A phenylalanine on a helix of the target, a bacterial DUF2344 domain-containing protein, lies among leucines and an isoleucine, with a stretch rich in arginine and lysine nearby. The starting binder, a 66-residue minibinder, meets this surface with two helices and the loop between them. All structures and binding effects described here are computed, and none has been measured.

Target sequence: MYRLRVFYRKENLARFISEKNFQRMLERTLRRMDVPMKFTEGFNPHPKMSFGPPLPVGIAGLNERFDVFLIKKIDINSFISQSRDILPEGIVFSHTKWIEKAAPSIHSIDTFAKYIIETTENTATEPLEKMGKITEHTDKRIALLIRVNNFSHKELTGLLLKGEIKNITREIL

Starting binder sequence: QESKRSIERQLNPFQFVVFKALAEEFDEFVDDDDDDEDDDEAFAQFMKLLKRFQRILEGLRQALLQ

Computed backbone of the complex, before any changes:
């Protein structure tokens, strides 16, 4: 049994595919690609997969990941090439890594991400400073370093709703 | 070229509200038993709907700014 970590981008209008439907779409994509997946046991088997931290609706992801367990190794170049024909616009598998079967969960309490915030002329920095460490600050952009585990995205996405920021992009480190 | 990329990334409050609501409605629409062509068609239509609404809402925003 082999553990493949697939890294992907989820951008633009694809940001509005919910986590639930995104995971369903990934399972369908891998089935249609004839990937030799390990399946769960029971009456309704599913591909054995592990997903990275949930990405809220409206936030783009540049370096998201999931793990899929395989019964044999596959050709990575063919896998990535085939995925381009099936994945919706805005979703791209960028690269992969073979992971030790016994390696820690893809969910880690020490997972950090860079959140790139596109700002308006009216954006106050104080709410953002409370969320994480500001690592970059220009007149149009702020970068925050945030520990993703247990981070609540509600205040951050609330700034989008209020029109106080224009975009949120997450890049897991 | 950069302006086009910025427009595709950037969201105004109307876009966010509408697209979030559409995502929630789509969650209710997708059937767990559909793992064939119907699911692929549903996802394609959803993406087309988002794109159409993106154009409409941008046009409305421009009109309101006068």
């Amino acid at each position: 049994m082999y553990r493949l970590r697939v890294f992907y981008r989820k951008e633009n209008l694809a940001r509005f595919i919910s986590e639930k439907n995104f995971q369903r779409m990934l399972e369908r994509t891998l089935r249609r690609m004839d990937v030799p997946m390990k399946f769960t046991e029971g009456f309704n088997p599913h591909p054995k997969m592990s997903f990275g931290p949930p990405l809220p609706v409206g936030i783009a992801g540049l370096n998201e990941r999931f793990d899929v367990f395989l019964i044999k190794k596959i050709d990575i170049n063919s896998f990535i090439s085939q995925s381009r024909d099936i994945l919706p616009e805005g979703i791209v598998f960028s690269h992969t890594k073979w992971i030790e079967k016994a390696a820690p969960s893809i969910h880690s309490i020490d997972t950090f991400a860079k959140y790139i915030i596109e700002t308006t002329e009216n954006t106050a920095t104080e709410p953002l400073e409370k969320m994480g460490k500001i690592t970059e600050h220009t007149d149009k952009r702020i970068a925050l370093l945030i520990r993703v585990n247990n981070f609540s995205h509600k205040e951050l996405t609330g700034l989008l709703l209020k029109g106080e920021i224009k975009n949120i992009t997450r890049e897991i480190l | 070229q950069e302006s086009k990329r910025s427009i595709e990334r950037q969201l105004n409050p109307f876009q966010f509200v509408v697209f979030k609501a559409l995502a929630e409605e789509f969650d209710e629409f997708v059937d767990d038993d559909d793992d064939d062509e119907d699911d692929d068609e549903a996802f394609a239509q959803f993406m087309k709907l988002l794109k159409r609404f993106q154009r409409i809402l941008e046009g409305l925003r421009q009109a309101l700014l006068q």

The first design has aspartate in place of Arg9, on the binder's first helix, and comes out far behind the start in the prediction. Arg9 forms a salt bridge with target Glu118, rests against Asn167 and makes a backbone hydrogen bond to Arg15. With aspartate, the binder cannot be placed reliably. A negative charge beside the target's glutamate is a plausible cause, and the start remains the working design.

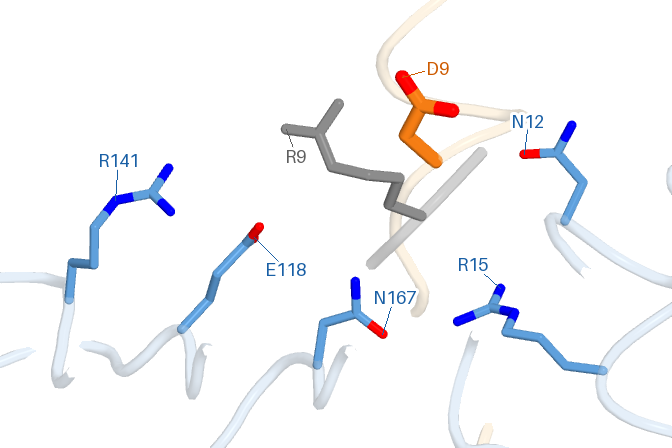
Aspartate in place of Arg9 near target Arg15, Glu118 and Asn167, with the old side chain gray, the new one orange and target residues blue. Each close-up shows one of several predicted models, with close polar atoms joined by dashes; a bond that most other predictions lack is treated as absent in the text.

With serine in place of Pro13, the binder comes out ahead in the prediction. The proline lies against target Leu161 and Gly163, whereas serine hydrogen-bonds to the backbone of Leu161. Nearby, the binder's Arg9 trades its salt bridge with target Glu118 for one with Glu121. Removing a rigid proline may let the first helix settle differently, so the gain need not come from the new bond. Ser13 enters the working design.

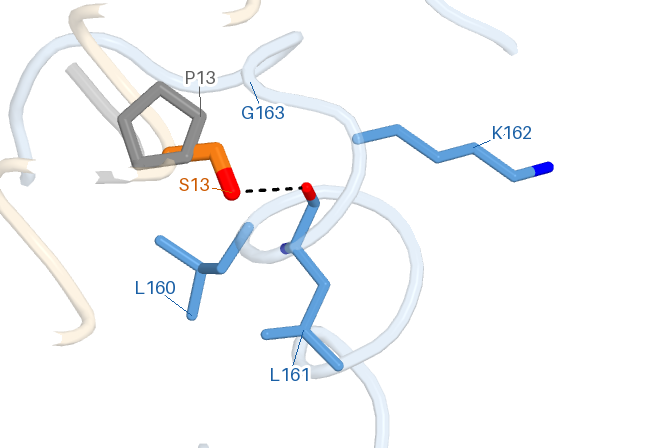
Serine in place of Pro13, beside target Leu161, Lys162 and Gly163.

Serine in place of Asp31, together with methionine in place of Leu50, leaves the prediction about level. The loop gives up a salt bridge to target Lys20. On the second helix, methionine keeps the leucine's contact with target Leu13 and also reaches the target's Phe16. The effects may be small or may cancel, and neither replacement is kept.

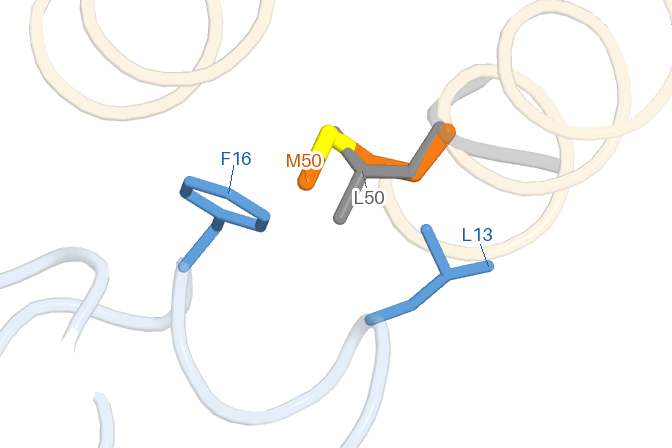
Methionine in place of Leu50, with target Leu13 and Phe16.

Glutamate in place of Asp27, on the first helix, also comes out level in the prediction. The aspartate hydrogen-bonds to target Ser18 and Asn21. The longer glutamate keeps the bond to Ser18 but lies against Lys20 instead of bonding to Asn21. Either acid seems to suit this polar patch, and Asp27 stays.

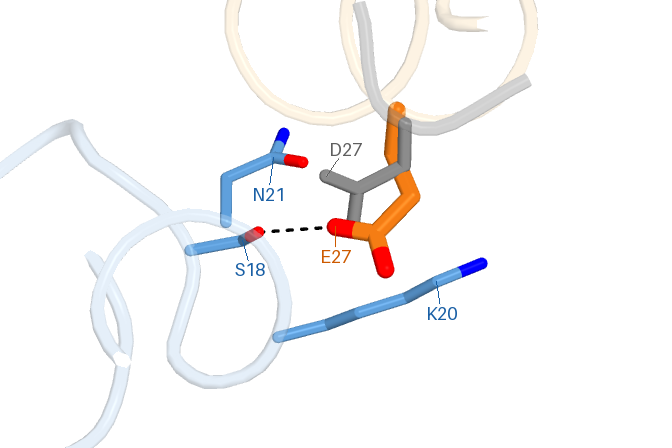
Glutamate in place of Asp27, near target Ser18, Lys20 and Asn21.

A design with serine in place of Asn12 and tryptophan in place of Leu50 falls far behind in the prediction. In the working design, Asn12 hydrogen-bonds to the backbone of target Gly163, and Leu50 sits against target Leu13. The altered binder has no dependable modelled position. A bulky indole could crowd the hydrophobic face, but this design alone cannot separate the replacements, and both are dropped.

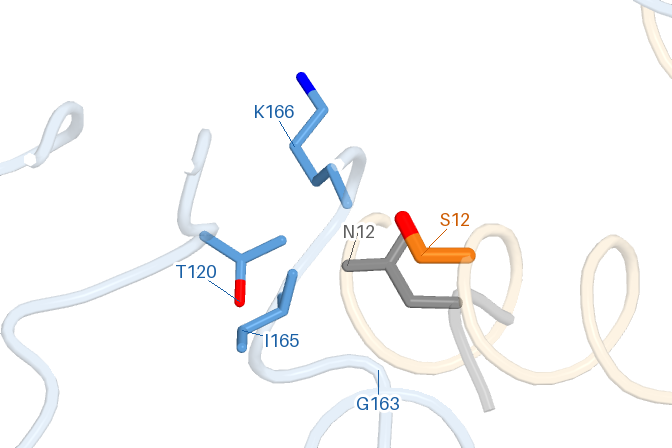
Serine in place of Asn12, near target Gly163, Ile165 and Lys166.

Leucine in place of Phe19 and methionine in place of Gln54 together make little difference to the prediction. Leucine touches the target's Phe16 as the phenylalanine does, and methionine takes over the glutamine's contact with target Leu13. An aromatic ring appears unnecessary at binder position 19. The working design is unchanged.

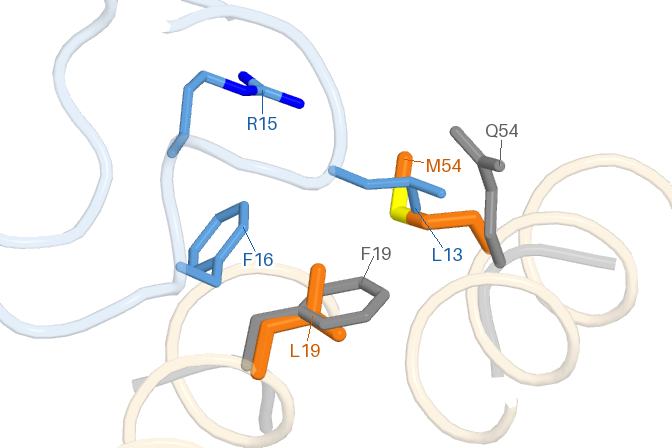
Leucine in place of Phe19 and methionine in place of Gln54, with target Leu13 and Phe16.

Leucine in place of Phe43, on the second helix, puts the design ahead in the prediction. Both side chains meet target Ile17 and Met25, though only phenylalanine reaches Pro88. With leucine, the binder's Asp40 gains contact with target Arg28, and its Met47 with target Ala14. The smaller side chain may allow the helix to seat more snugly. Leu43 is carried forward.

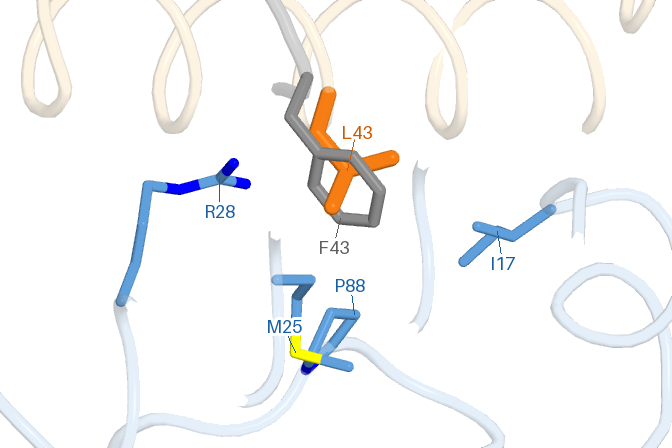
Leucine in place of Phe43, among target Ile17, Met25 and Pro88.

The prediction hardly moves with glutamate in place of Asp36. On the second helix, the aspartate lies against target Arg28 and forms a salt bridge with Arg31, while glutamate holds no lasting contact. The binder's Asp39 gains a salt bridge to target Arg28, which may compensate. Asp36 is retained.

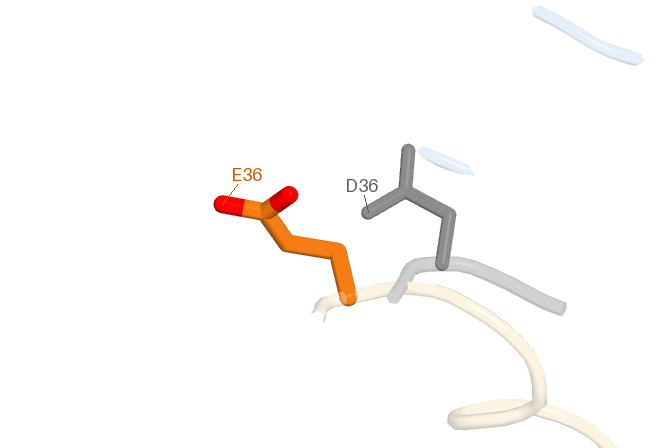
Glutamate in place of Asp36, with the old binder laid onto the new pose and no target residue close enough to draw.

Isoleucine in place of Arg5 comes out even with the working design in the prediction. Both residues, near the beginning of the first helix, only graze the target loop around Glu121 and Asn122. The binder's Arg9 picks up hydrogen bonds to that loop without an overall gain, and Arg5 stays.

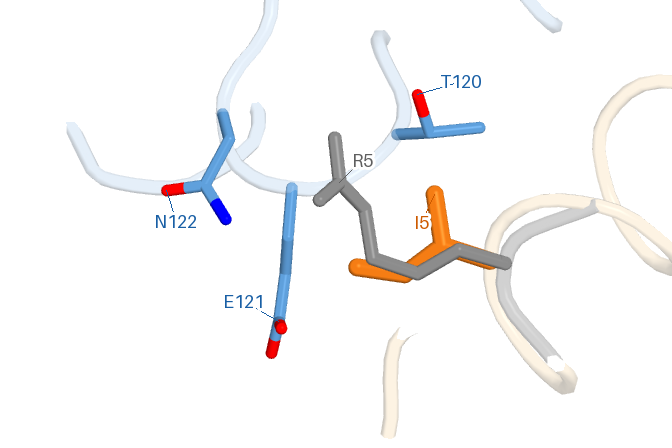
Isoleucine in place of Arg5, near target Thr120, Glu121 and Asn122.

Combining lysine in place of Phe19 with glutamate in place of Asp39 brings the binder out ahead in the prediction. Lysine still lies against the target's Phe16, presumably through its hydrocarbon stem. Where Asp39 only rests against target Arg28, glutamate forms salt bridges with both Arg24 and Arg28. The binder's Asp32 also pairs with target Arg24, and its Phe46 meets target Phe16 and Ile17. A longer acid suits these arginines, but neither replacement can be credited alone. Both join the working design.

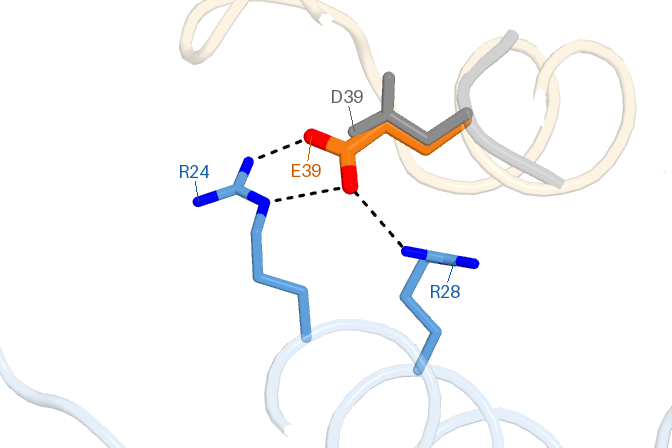
Glutamate in place of Asp39, with target Arg24 and Arg28.

Histidine in place of Phe26, on the first helix, comes out far behind in the prediction. Phenylalanine lies against target Asn21, and histidine keeps that contact while adding a hydrogen bond. The contacts do not explain so large a loss. The larger nonpolar ring may support the binder's own fold, and Phe26 remains.

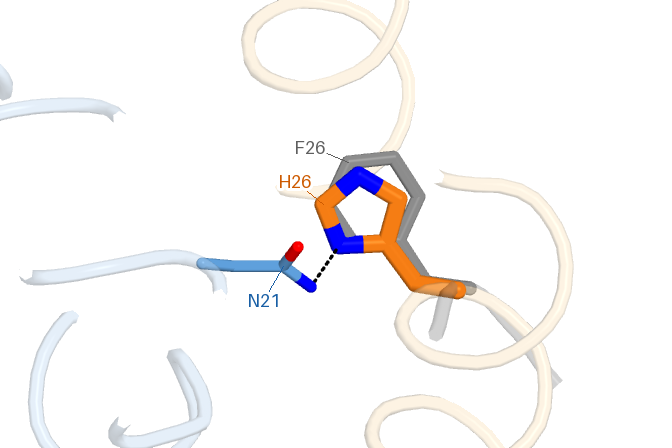
Histidine in place of Phe26, beside target Asn21.

With alanine in place of Val30, the predicted result is much the same. This loop valine only brushes target Asn21 and Arg24, and alanine brushes Asn21 alone. The binder's Glu39 loses its salt bridge to target Arg24, suggesting that this particular pairing is dispensable. Val30 stays.

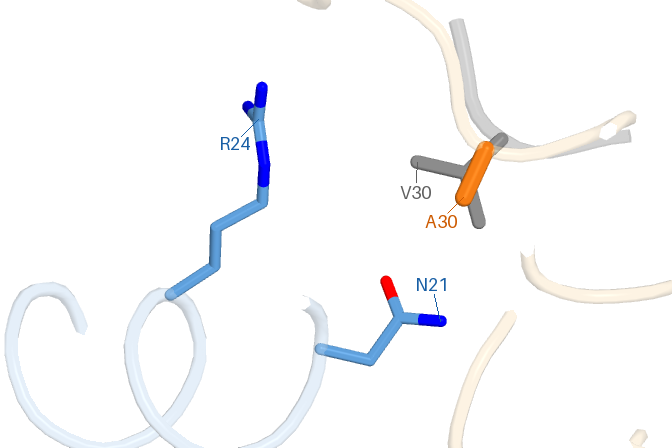
Alanine in place of Val30, near target Asn21 and Arg24.

Glutamate in place of Asp32, paired with glutamate in place of Gln54, is neither ahead nor behind in the prediction. In the loop, Glu32 shifts the salt bridge from target Arg24 to Lys20, while keeping a backbone hydrogen bond with Arg24. Binder position 54 only skims target Leu13 with either residue. One basic partner seems to serve as well as the other, and neither replacement is adopted.

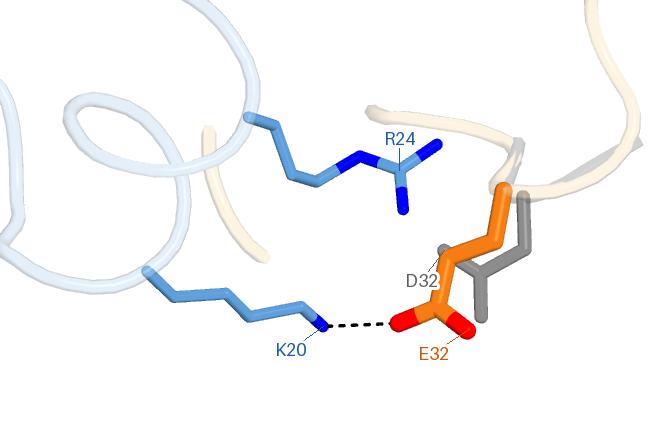
Glutamate in place of Asp32, with target Lys20 and Arg24.

Asparagine in place of Asp32 and tryptophan in place of Met47 leave the design far behind in the prediction. The neutral asparagine loses the salt bridge to target Arg24. Tryptophan keeps the methionine's contacts with target Leu13, Ala14 and Ile17 and extends to Glu89, but the binder's Asp36 and Glu39 lose contacts with the target's arginines. Lost charge, added bulk or both could be responsible. The working design stands.

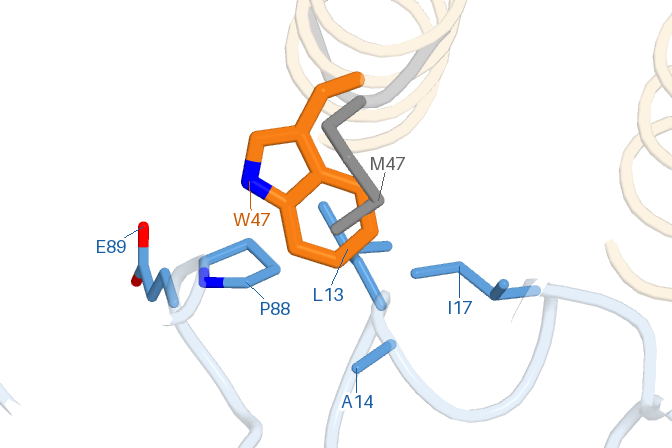
Tryptophan in place of Met47, among target Leu13, Ala14, Ile17 and Glu89.

Isoleucine in place of Arg9 comes out level in the prediction. By now the arginine merely rests against target Gly163, and isoleucine does the same while also touching Glu164. A positive charge appears unnecessary here, which fits the idea that the earlier aspartate suffered from its negative charge, although the surrounding contacts have since changed. Arg9 is kept.

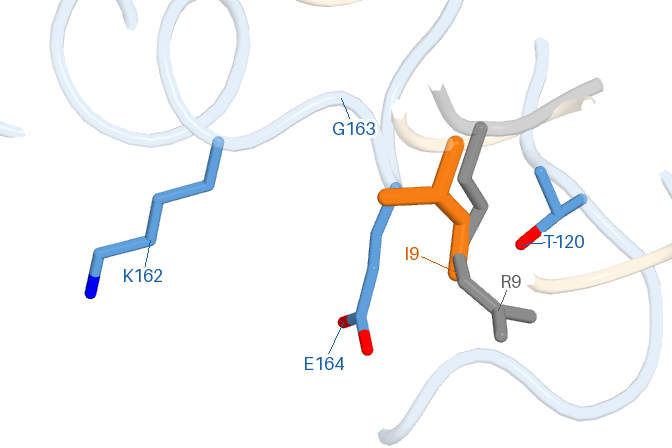
Isoleucine in place of Arg9, near target Gly163 and Glu164.

Leucine in place of the binder's Lys20 leaves the prediction essentially unchanged. This first-helix lysine makes only glancing contact with target Phe16 and Thr157, whereas leucine settles against target Val57. The new hydrophobic contact brings no evident benefit, and the lysine stays.

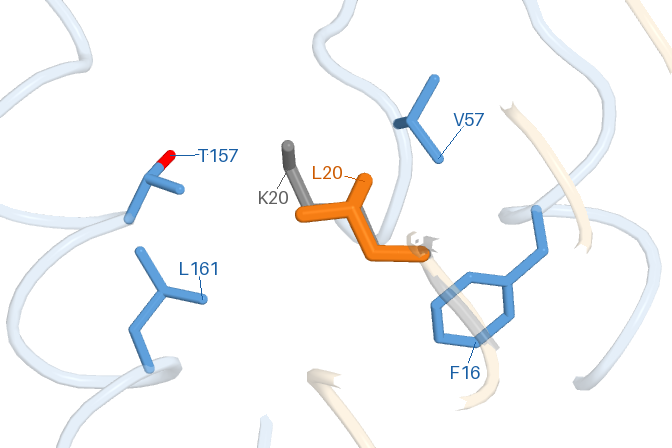
Leucine in place of the binder's Lys20, near target Phe16, Val57 and Thr157.

On its own, serine in place of Asn12 is level with the working design in the prediction. Asparagine rests against target Gly163, while the shorter serine hardly reaches Gly163, Ile165 or Lys166. This points to tryptophan at binder position 50 as the likelier cause of the earlier paired loss, though the background differs. Asn12 remains.

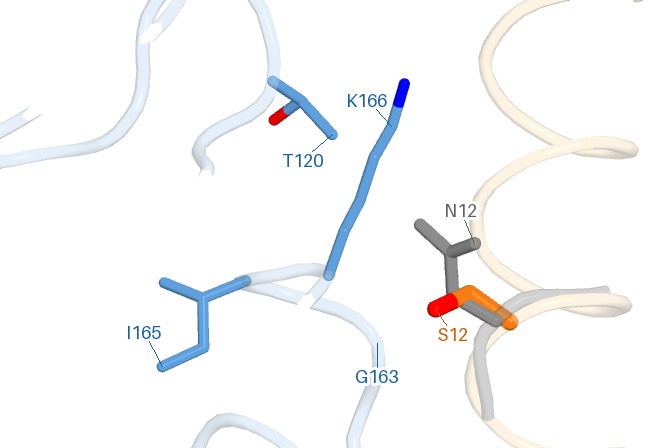
Serine in place of Asn12, with target Thr120, Gly163, Ile165 and Lys166.

Alanine in place of Ser13 makes no clear difference in the prediction. It keeps the serine's contact with target Lys162 but loses the hydrogen bond to the backbone of Leu161. The earlier gain at this position therefore probably reflects removing proline more than adding a hydroxyl. Ser13 is retained.

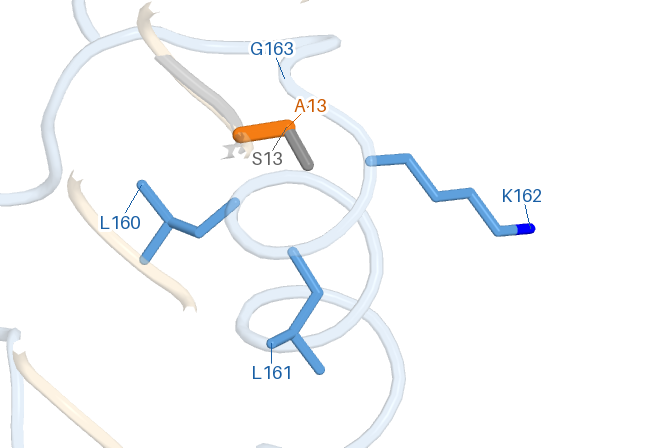
Alanine in place of Ser13, beside target Leu161 and Lys162.

The best design overall carries serine in place of Pro13, lysine in place of Phe19, glutamate in place of Asp39 and leucine in place of Phe43. It comes out far ahead of the start in the prediction, with a confidently modelled interface.

Final binder sequence: QESKRSIERQLNSFQFVVKKALAEEFDEFVDDDDDDEDEDEALAQFMKLLKRFQRILEGLRQALLQ

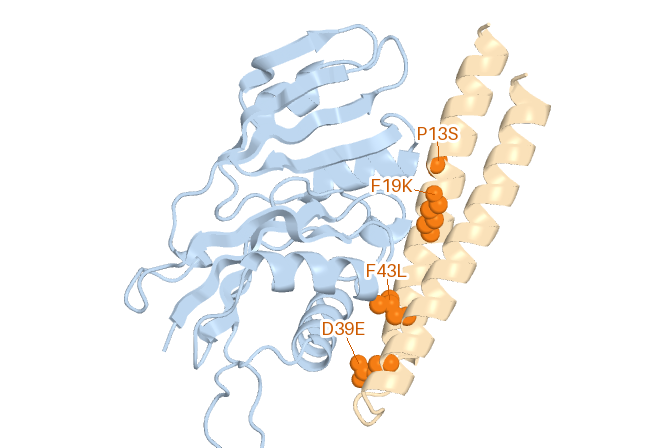
The final complex, with the target pale blue, the binder pale orange and side chains that differ from the start as orange spheres.

For this target, the predictions favor a close-fitting hydrophobic face bordered by acids. The binder's Phe16, never varied, meets target Phe16, Leu160 and Leu161, while its Leu43, Phe46, Met47 and Leu50 together cover target Leu13, Ala14, Phe16, Ile17 and Met25. Medium-sized nonpolar side chains suit binder positions 43, 47 and 50. The binder's Asp32, Asp36, Glu39 and Asp40 face target Arg24, Arg28 and Arg31, where overall negative charge seems to matter more than any particular salt bridge. Beside target Ser18 and Asn21, the predictions favor phenylalanine at binder position 26 and accept either acid at 27.

Binder position 13 does best with a small residue such as serine or alanine, and positions 5, 12, 20, 30 and 54 tolerate the replacements tried, at least in some designs. The predictions argue against aspartate at binder position 9, proline at 13 and histidine at 26. With less certainty, because these were tried only in pairs, they also disfavor tryptophan at 47 or 50 and removal of the charge at 32.